# Side-chain swaps in a minibinder against a Sphingobacterium GIN domain protein

The surface covered by this binder consists mainly of β-strands and their adjoining loops, with a mixture of polar and hydrophobic side chains. It belongs to an auto-transporter adhesin head GIN domain-containing protein from Sphingobacterium, and the sequence used may be a single domain of that protein.

Target sequence: MKLFSVFLFFIALQSCTVQRIGKKEKGSLYINTSIPAHSSLAISTEDASPFSIETKKSSTGRLKILNESEEIEMEKDKTFTLNVNQKGNIVFLNQSDQGTNIQLRVYNHTSKIIQKTNLIH

The binder is a 68-residue minibinder containing both strands and helix.

Starting sequence: NKEKPKIEIKIAVKYKGGVDEGWKKVSKVKDIAIKILEENGFDVLSSLIALYDNSDTAYLILIIEEKN

Predicted structure:
């Protein structure tokens, strides 16, 4: 590995935002990410419009889905299909001491998808 | 009370072929990037690959912080 390549990476880091993804596009948005220990992952639409999400975790780590007024405990390798109607916001909560990977497919959205990770203490 | 600053890196990876080829290419880029970052004093707190099934571009987003 070249030290020059590492230097260019660090320069780009100073200009990055906390935001995500990208553009309003037709079709499905596939996301594979980790949720750190004691953290939450929020998926929302920029204009709070409704969307659908298909999600699965492949690990044994505990994750809860907070969608509107419901709490759902995720089971390993089980796919959950959810409609996110109110406020266009869904939260994946990791209260454990281990990072946990999650797979998402976001669809039926009509505006830009925003992802935000927050530490819980 | 005190938080270490978190840094976001966004890498756009253009690919040809289908979604599977995009995942393969971005996954290789992810492995390389994580190795470089961890060898140079950073912890990689999270990694995200995002890819639309009707696009030629996949995104890799990393959240990192300096090691103590």
């Amino acid at each position: 590995m070249k030290l020059f390549s590492v230097f260019l990476f660090f320069i780009a880091l100073q200009s990055c935002t906390v935001q995500r993804i990208g553009k309003k596009e037709k079709g499905s948005l596939y996301i594979n990410t980790s949720i750190p220990a004691h953290s939450s992952l929020a998926i929302s639409t920029e204009d709070a419009s409704p969307f659908s999400i298909e999600t699965k975790k492949s690990s044994t780590g505990r994750l809860k889905i907070l969608n509107e007024s419901e709490e759902i405990e995720m089971e390993k390798d089980k796919t959950f299909t959810l409609n996110v109607n109110q406020k266009g916001n869904i939260v994946f909560l990791n209260q454990s001491d281990q990072g946990t990977n999650i797979q998402l497919r976001v669809y039926n959205h009509t505006s830009k998808i925003i992802q935000k990770t927050n530490l819980i203490h | 009370n005190k938080e270490k600053p978190k840094i976001e890196i966004k890498i756009a990876v253009k690919y040809k072929g289908g979604v599977d080829e995009g995942w393969k290419k971005v996954s290789k880029v992810k492995d390389i990037a994580i190795k470089i970052l961890e060898e140079n004093g950073f912890d990689v707190l999270s990694s995200l690959i995002a890819l639309y099934d009707n696009s030629d571009t996949a995104y890799l987003i990393l959240i990192i912080e300096e090691k103590n």

All structures and effects on binding are computed estimates, presumably reasonable but not measured. Each mutant is made from, and compared with, the best design so far, called the parent sequence.

(1) Y52N replaces an aromatic ring on the binder's second strand with a small amide. The starting design has no reliable placement on the target, so neither Tyr52 nor any other of its residues has assignable contacts. Relative to the parent sequence, Y52N is predicted to weaken the association. The mutant is also unplaced, leaving no contacts to explain the loss.

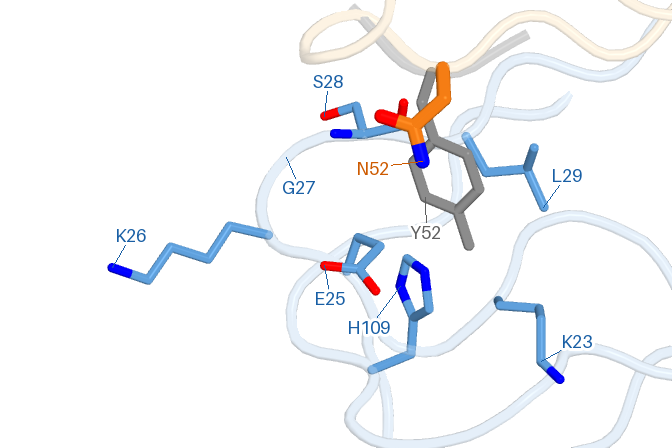
Y52N near target Lys23, Ser28, Leu29 and His109, with the old side chain gray, the new one orange and target residues blue. In every panel, a dashed line is a polar contact in that particular model; the text follows the consensus of the predictions, so the two can differ.

(2) I49F puts an aromatic ring in place of Ile49, a branched second-strand residue with no known partner. The predicted effect on binding is a probable wash. Phe49 packs against target Asn32 and pairs with its backbone, but these contacts bring no clear advantage, and the swap is not kept.

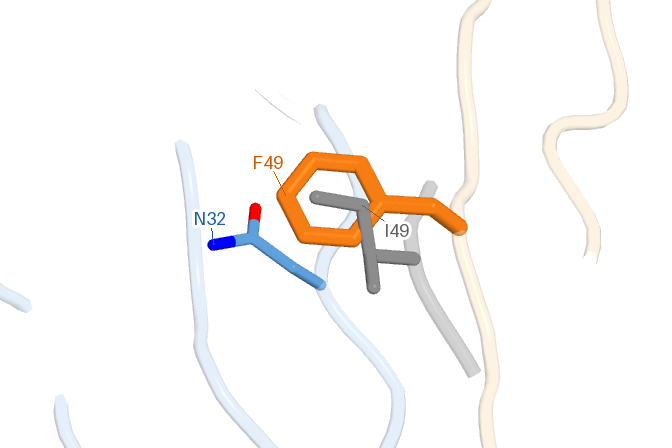
I49F beside target Asn32.

(3) I7T and K10Y on the binder's first strand are combined with I32K on the helix and A50L on the second strand, all at positions without defined contacts. In the prediction, the combination appears to compromise binding. No dependable complex emerges, and the loss cannot be assigned to any one swap.

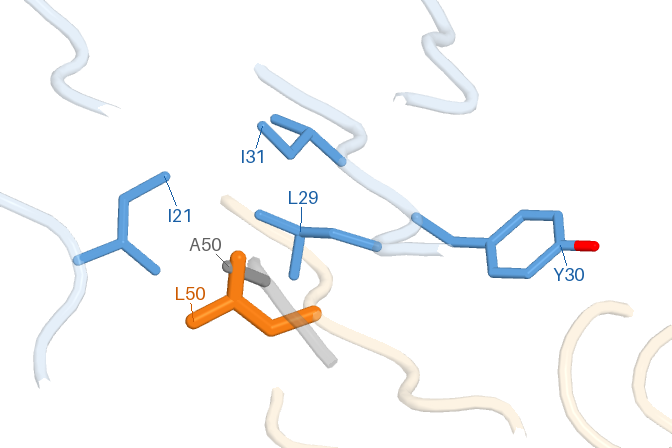
A50L near target Ile21, Leu29, Tyr30 and Ile31.

(4) L45F enlarges Leu45, a hydrophobic second-strand residue whose partners are likewise undefined. Introduced into this binder, it is predicted to be a neutral change. Phe45 rests against target Pro36, a common pairing for an aromatic ring, but apparently gains little there. The parent sequence stands.

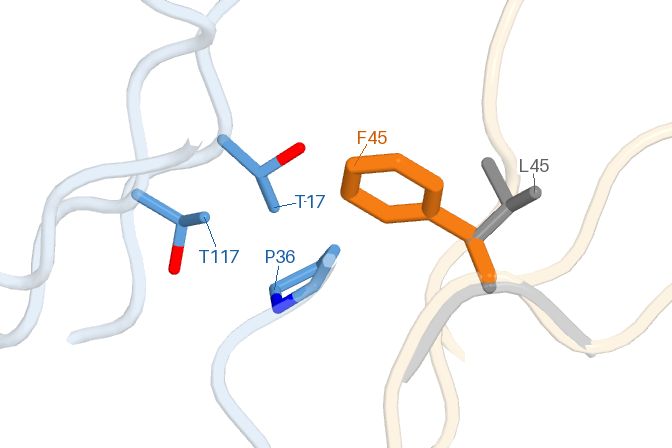
L45F near target Thr17, Pro36 and Thr117, with the parent overlaid on the mutant's pose.

(5) S47T, I49S and L51N alter the second strand of the still unplaced parent, and D53M alters the following loop. Given these swaps, the binder is expected to bind the target worse. Its position remains uncertain. Exchanging hydrophobic strand residues for small polar ones may destabilize the strand, although no swap is tested separately here.

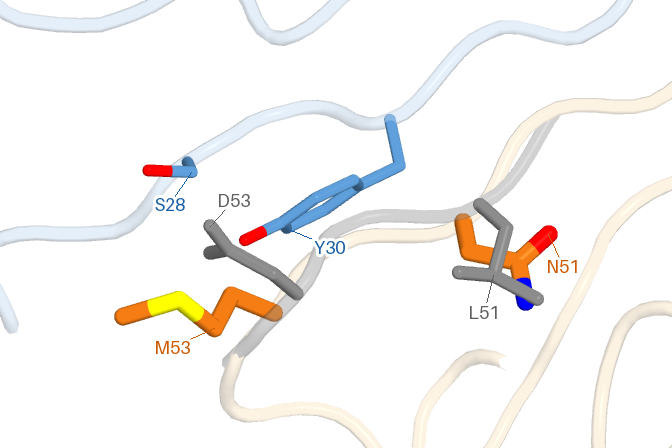
D53M and L51N near target Ser28 and Tyr30, with the parent overlaid on the mutant's pose.

(6) I61W places a bulky indole on the binder's third strand, where Ile61 has no established contact. By prediction, this variant should bind about as well as the parent sequence. The added bulk does not settle the binder on the target, and the swap is dropped.

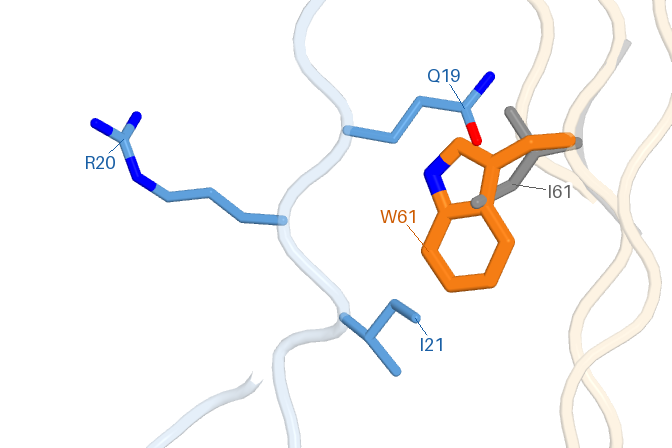
I61W near target Gln19, Arg20 and Ile21, with the parent overlaid on the mutant's pose.

(7) Y52D substitutes a short acidic side chain for binder Tyr52, whose contacts remain unknown. Relative to the parent sequence, the swap weakens the modelled association. The complex is again unresolved. Because both Asn and Asp fare worse, the position may need the ring's surface or tyrosine's greater preference for strands.

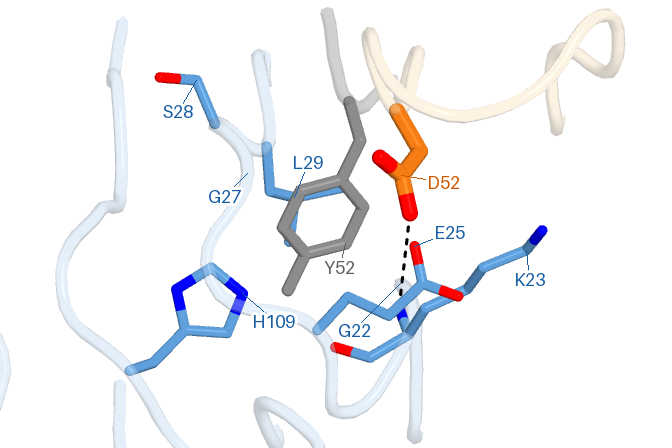
Y52D near target Gly22, Lys23, Ser28, Leu29 and His109.

(8) S47W replaces the small Ser47, also without assigned contacts, with a large aromatic residue on the second strand. The predicted effect is a large improvement, and this mutant becomes the parent sequence. Trp47 lies against target Asn32, Thr33 and Ser34. Its backbone hydrogen-bonds to Thr33 and Ser34 and pairs with the Ser34 main chain. The broad indole plausibly covers these small polar residues and shelters the backbone bonds, holding the two strands in register.

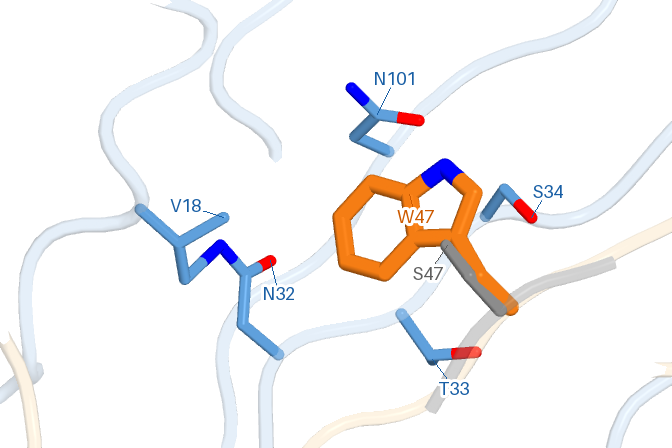
S47W near target Asn32, Thr33, Ser34 and Asn101, with the parent overlaid on the mutant's pose.

(9) L45M, L48R, I49H and L51E all fall on the second strand. In the parent, Leu45 contacts target Leu119, and Leu48 contacts target Ile31, Thr33 and Gln115. Binder Ile49 and Leu51 pair with the backbones of target Asn32 and Tyr30, respectively. As computed, the set appears to compromise binding and is discarded. The binder shifts but keeps that pairing, and its Tyr52 reaches target Ser28. Arg48 retains the leucine's neighbors and hydrogen-bonds to target Gln115 and Thr117, while Met45 only grazes Pro36 and Leu119. The cost of partly burying new charges may outweigh the added bonds.

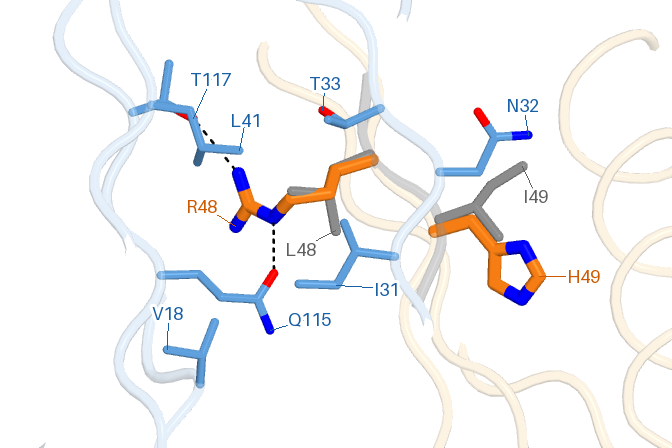
L48R and I49H near target Ile31, Asn32, Thr33, Gln115 and Thr117, with the parent overlaid on the mutant's pose.

(10) D31G changes a binder helix residue with no persistent target contact. It comes with L45I, I49L and L51Y, at positions that meet target Leu119, Asn32 and Tyr30, respectively. Introduced together, the swaps are a predicted setback and are not retained. In a shifted pose, Ile45 loses Leu119 and only brushes target Pro36. Backbone pairing survives, Tyr51 packs against target Tyr30, and binder Tyr52 and Asp53 gain contacts around target Lys23 and Ser28. Lost packing at position 45 or a helix loosened by glycine could outweigh these gains.

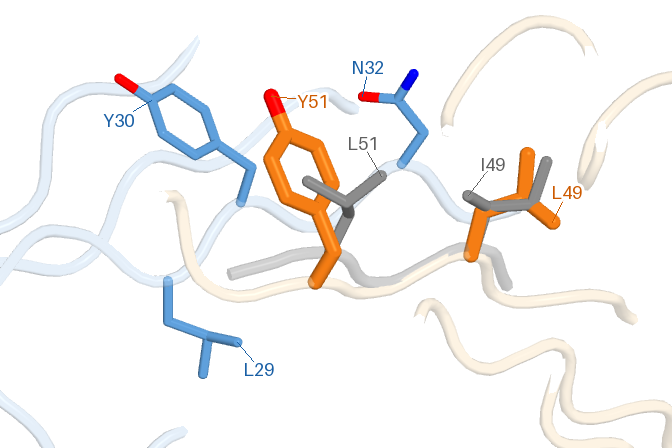
I49L and L51Y near target Leu29, Tyr30 and Asn32, with the parent overlaid on the mutant's pose.

(11) W23M changes a binder helix residue that sits against target Tyr30, Ile31 and Asn32. Given this swap, the binder is expected to bind better, and W23M joins S47W in the parent sequence. Met23 keeps Tyr30 and Asn32 but loses Ile31 as the binder moves. Added contact therefore does not explain the gain. A slimmer, flexible side chain may let the helix seat more comfortably.

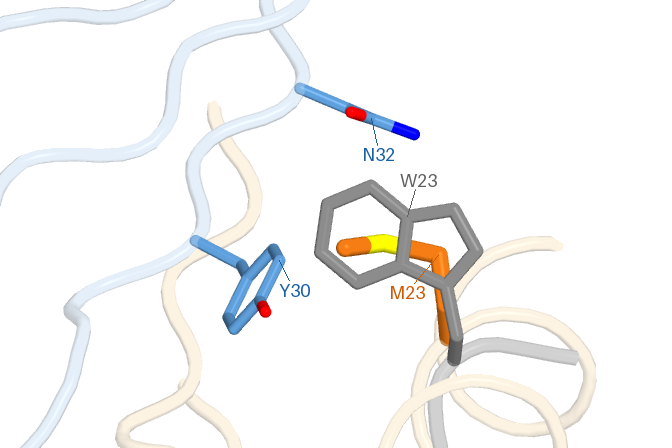
W23M near target Tyr30 and Asn32, with the parent overlaid on the mutant's pose.

(12) E8V removes a charge from the binder's first strand, where Glu8 makes no lasting target contact. The variant is predicted to bind about as tightly as the parent sequence and is set aside. The pose changes, bringing Val8 against target Thr17 and binder Ile61 against target Gln19. These contacts seem to be worth little on their own.

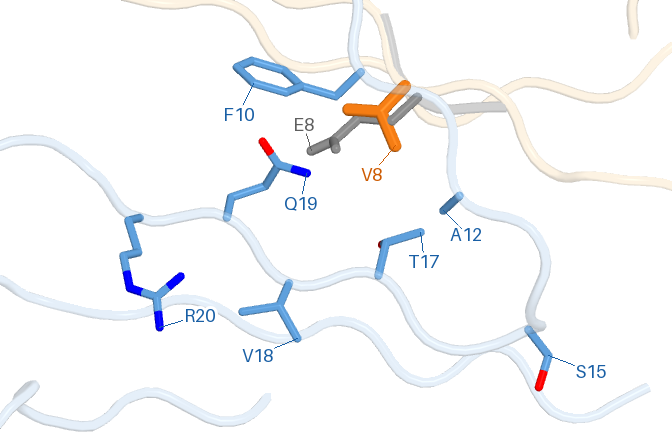
E8V near target Ser15, Thr17 and Gln19.

(13) L51D introduces a charge at Leu51, which pairs with the backbone of target Tyr30. Relative to the parent sequence, the swap weakens the predicted association and is rejected. The backbone bond persists in a shifted pose, and binder Tyr52 even gains packing with target Ser28 and a hydrogen bond to His109. The contacts thus do not explain the loss, though aspartate's poor fit to strands and its desolvation cost might.

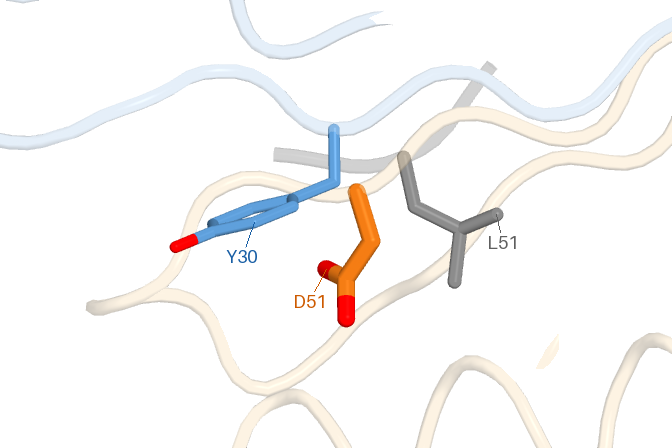
L51D beside target Tyr30.

(14) E8V is now combined with S46Q, I49L and I63T. In the parent, Glu8 has no steady partner, Ser46 touches target Pro36, Ile49 pairs with target Asn32, and third-strand Ile63 contacts target Thr117 and Leu119. The computed result is a probable improvement, and all four swaps enter the parent sequence. Gln46 keeps Pro36 and hydrogen-bonds to target Thr33, Thr117 and the Ser34 backbone. Leu49 adds packing against Asn32, whereas Val8 and Thr63 only skim the target. As the binder shifts, its Met23, Leu48 and Tyr52 gain target Ile31, Ile21 and Ser28, respectively. Glutamine's reach to the threonine hydroxyls is an attractive explanation, especially as E8V alone appears neutral, but its contribution is not isolated.

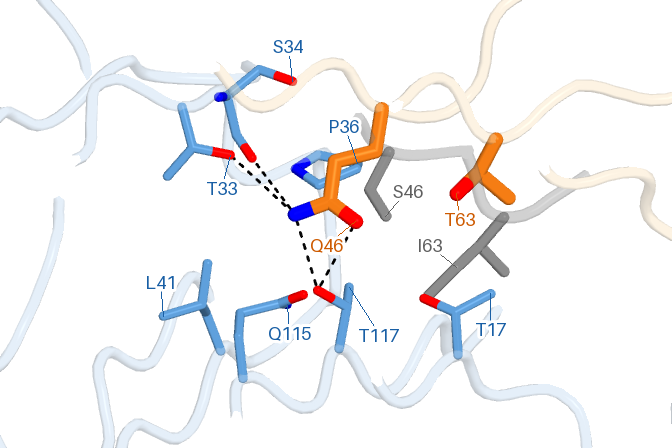
S46Q and I63T near target Thr17, Thr33, Ser34, Pro36 and Thr117.

(15) D53M replaces a binder loop aspartate that contacts target Gly27, Ser28 and Tyr30 and bonds to the Ser28 backbone through both side chain and main chain. In the model, the swap appears to be neutral, so Asp53 stays. Met53 retains only the Gly27 contact and the main-chain bond, suggesting that the backbone matters more here than the carboxylate.

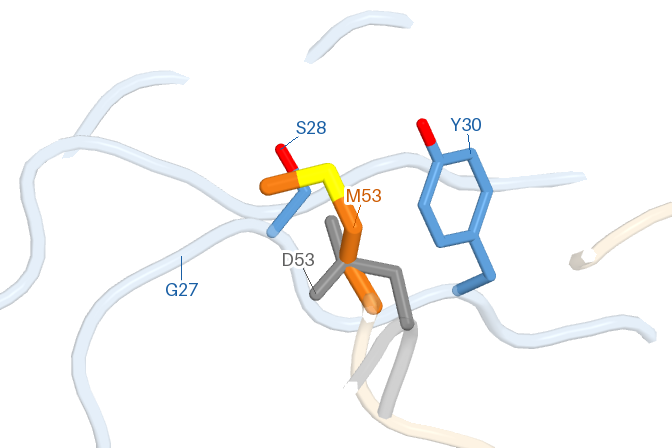
D53M near target Gly27, Ser28 and Tyr30.

(16) W47F, L48T, L49V and A50Y rewrite the middle of the second strand. Trp47 covers target Asn32 through Ser34 and Asn101, and Leu48 contacts target Ile21, Ile31, Thr33 and Gln115. Leu49 lies along Asn32, while Ala50 scarcely reaches the target. Introduced into this binder, the set is a predicted neutral change and is not adopted. Phe47 keeps the backbone bonds and all the packing except Asn32, and Val49 behaves like leucine. Thr48 hydrogen-bonds to Thr33 and Gln115 but leaves the isoleucines, and binder Gln46 loses its bond to Thr33. Tyr50 covers target Ile21, Leu29 and Ile31, possibly compensating for the smaller residue at position 48.

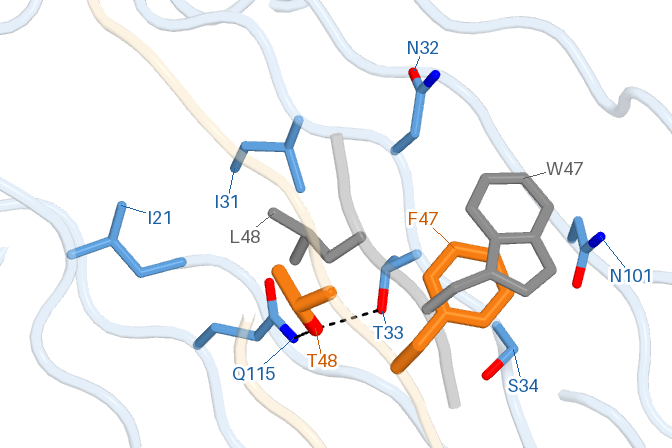
W47F and L48T near target Ile21, Ile31, Thr33, Ser34, Asn101 and Gln115.

(17) K6L, M23Y, Q46Y and W47Q are made together. Lys6, in a binder loop, only grazes target Leu119, and Met23 covers target Tyr30 through Asn32. Gln46 bonds to target Thr33, Ser34 and Thr117, while Trp47 spans Asn32 through Ser34 and Asn101. Given these swaps, the binder is expected to bind far worse, and the parent sequence stands. Gln47 retains only a backbone hydrogen bond to Thr33, and Tyr23 touches only Asn32. Tyr46 bonds to Thr33 and target Gln115, and Leu6 brushes target Cys16. Binder Leu48 and Leu49 lose their packing with Ile21 and Asn32, respectively. Removing the ring at position 47 is the likeliest cause in view of mutant 8, although the other swaps may contribute.

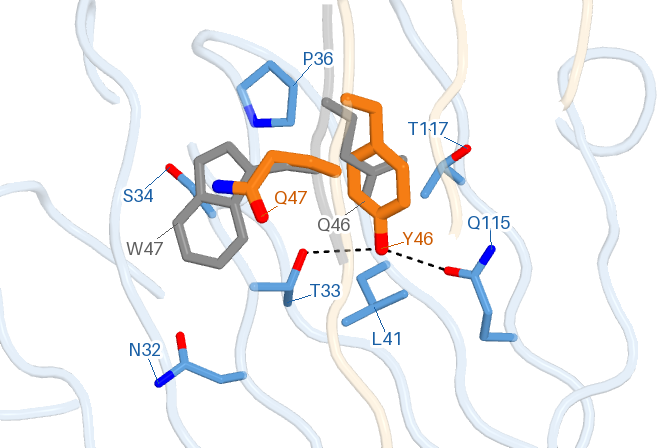
Q46Y and W47Q near target Asn32, Thr33, Ser34, Pro36, Gln115 and Thr117.

The best design in the series is mutant 14, which carries E8V, W23M, S46Q, S47W, I49L and I63T. It is predicted to bind far better than the starting sequence, and its interface is modelled with confidence.

Final sequence: NKEKPKIVIKIAVKYKGGVDEGMKKVSKVKDIAIKILEENGFDVLQWLLALYDNSDTAYLILTIEEKN

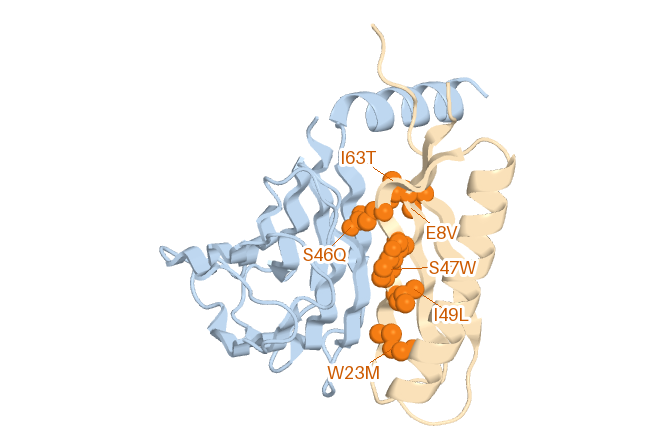
The final complex, with the target pale blue, the binder pale orange and side chains that differ from the start as orange spheres.

For this target, the predictions favor a binder strand and adjoining loop that pair, through positions 47, 49, 51 and 53, with the backbones of target Ser34, Asn32, Tyr30 and Ser28. The clearest preference is for a large aromatic residue at binder position 47, with tryptophan supported on its own and phenylalanine tolerated in combination. On the helix, flexible methionine is favored over tryptophan at position 23. Evidence from combined swaps also points to glutamine at 46, reaching target Thr33 and Thr117, and to hydrophobic cover for target Ile21 and Ile31 from position 48 or perhaps 50.

The favored design keeps Leu45 against target Leu119, Leu51 against target Tyr30, and Tyr52 among target Gly22, Lys23, Ser28, Leu29 and His109. The predictions argue against serine and probably glutamine at binder position 47, aspartate at 51, and short polar residues at 52. They also give no automatic reward for extra contacts, since several mutants gain packing or hydrogen bonds and still rank no higher.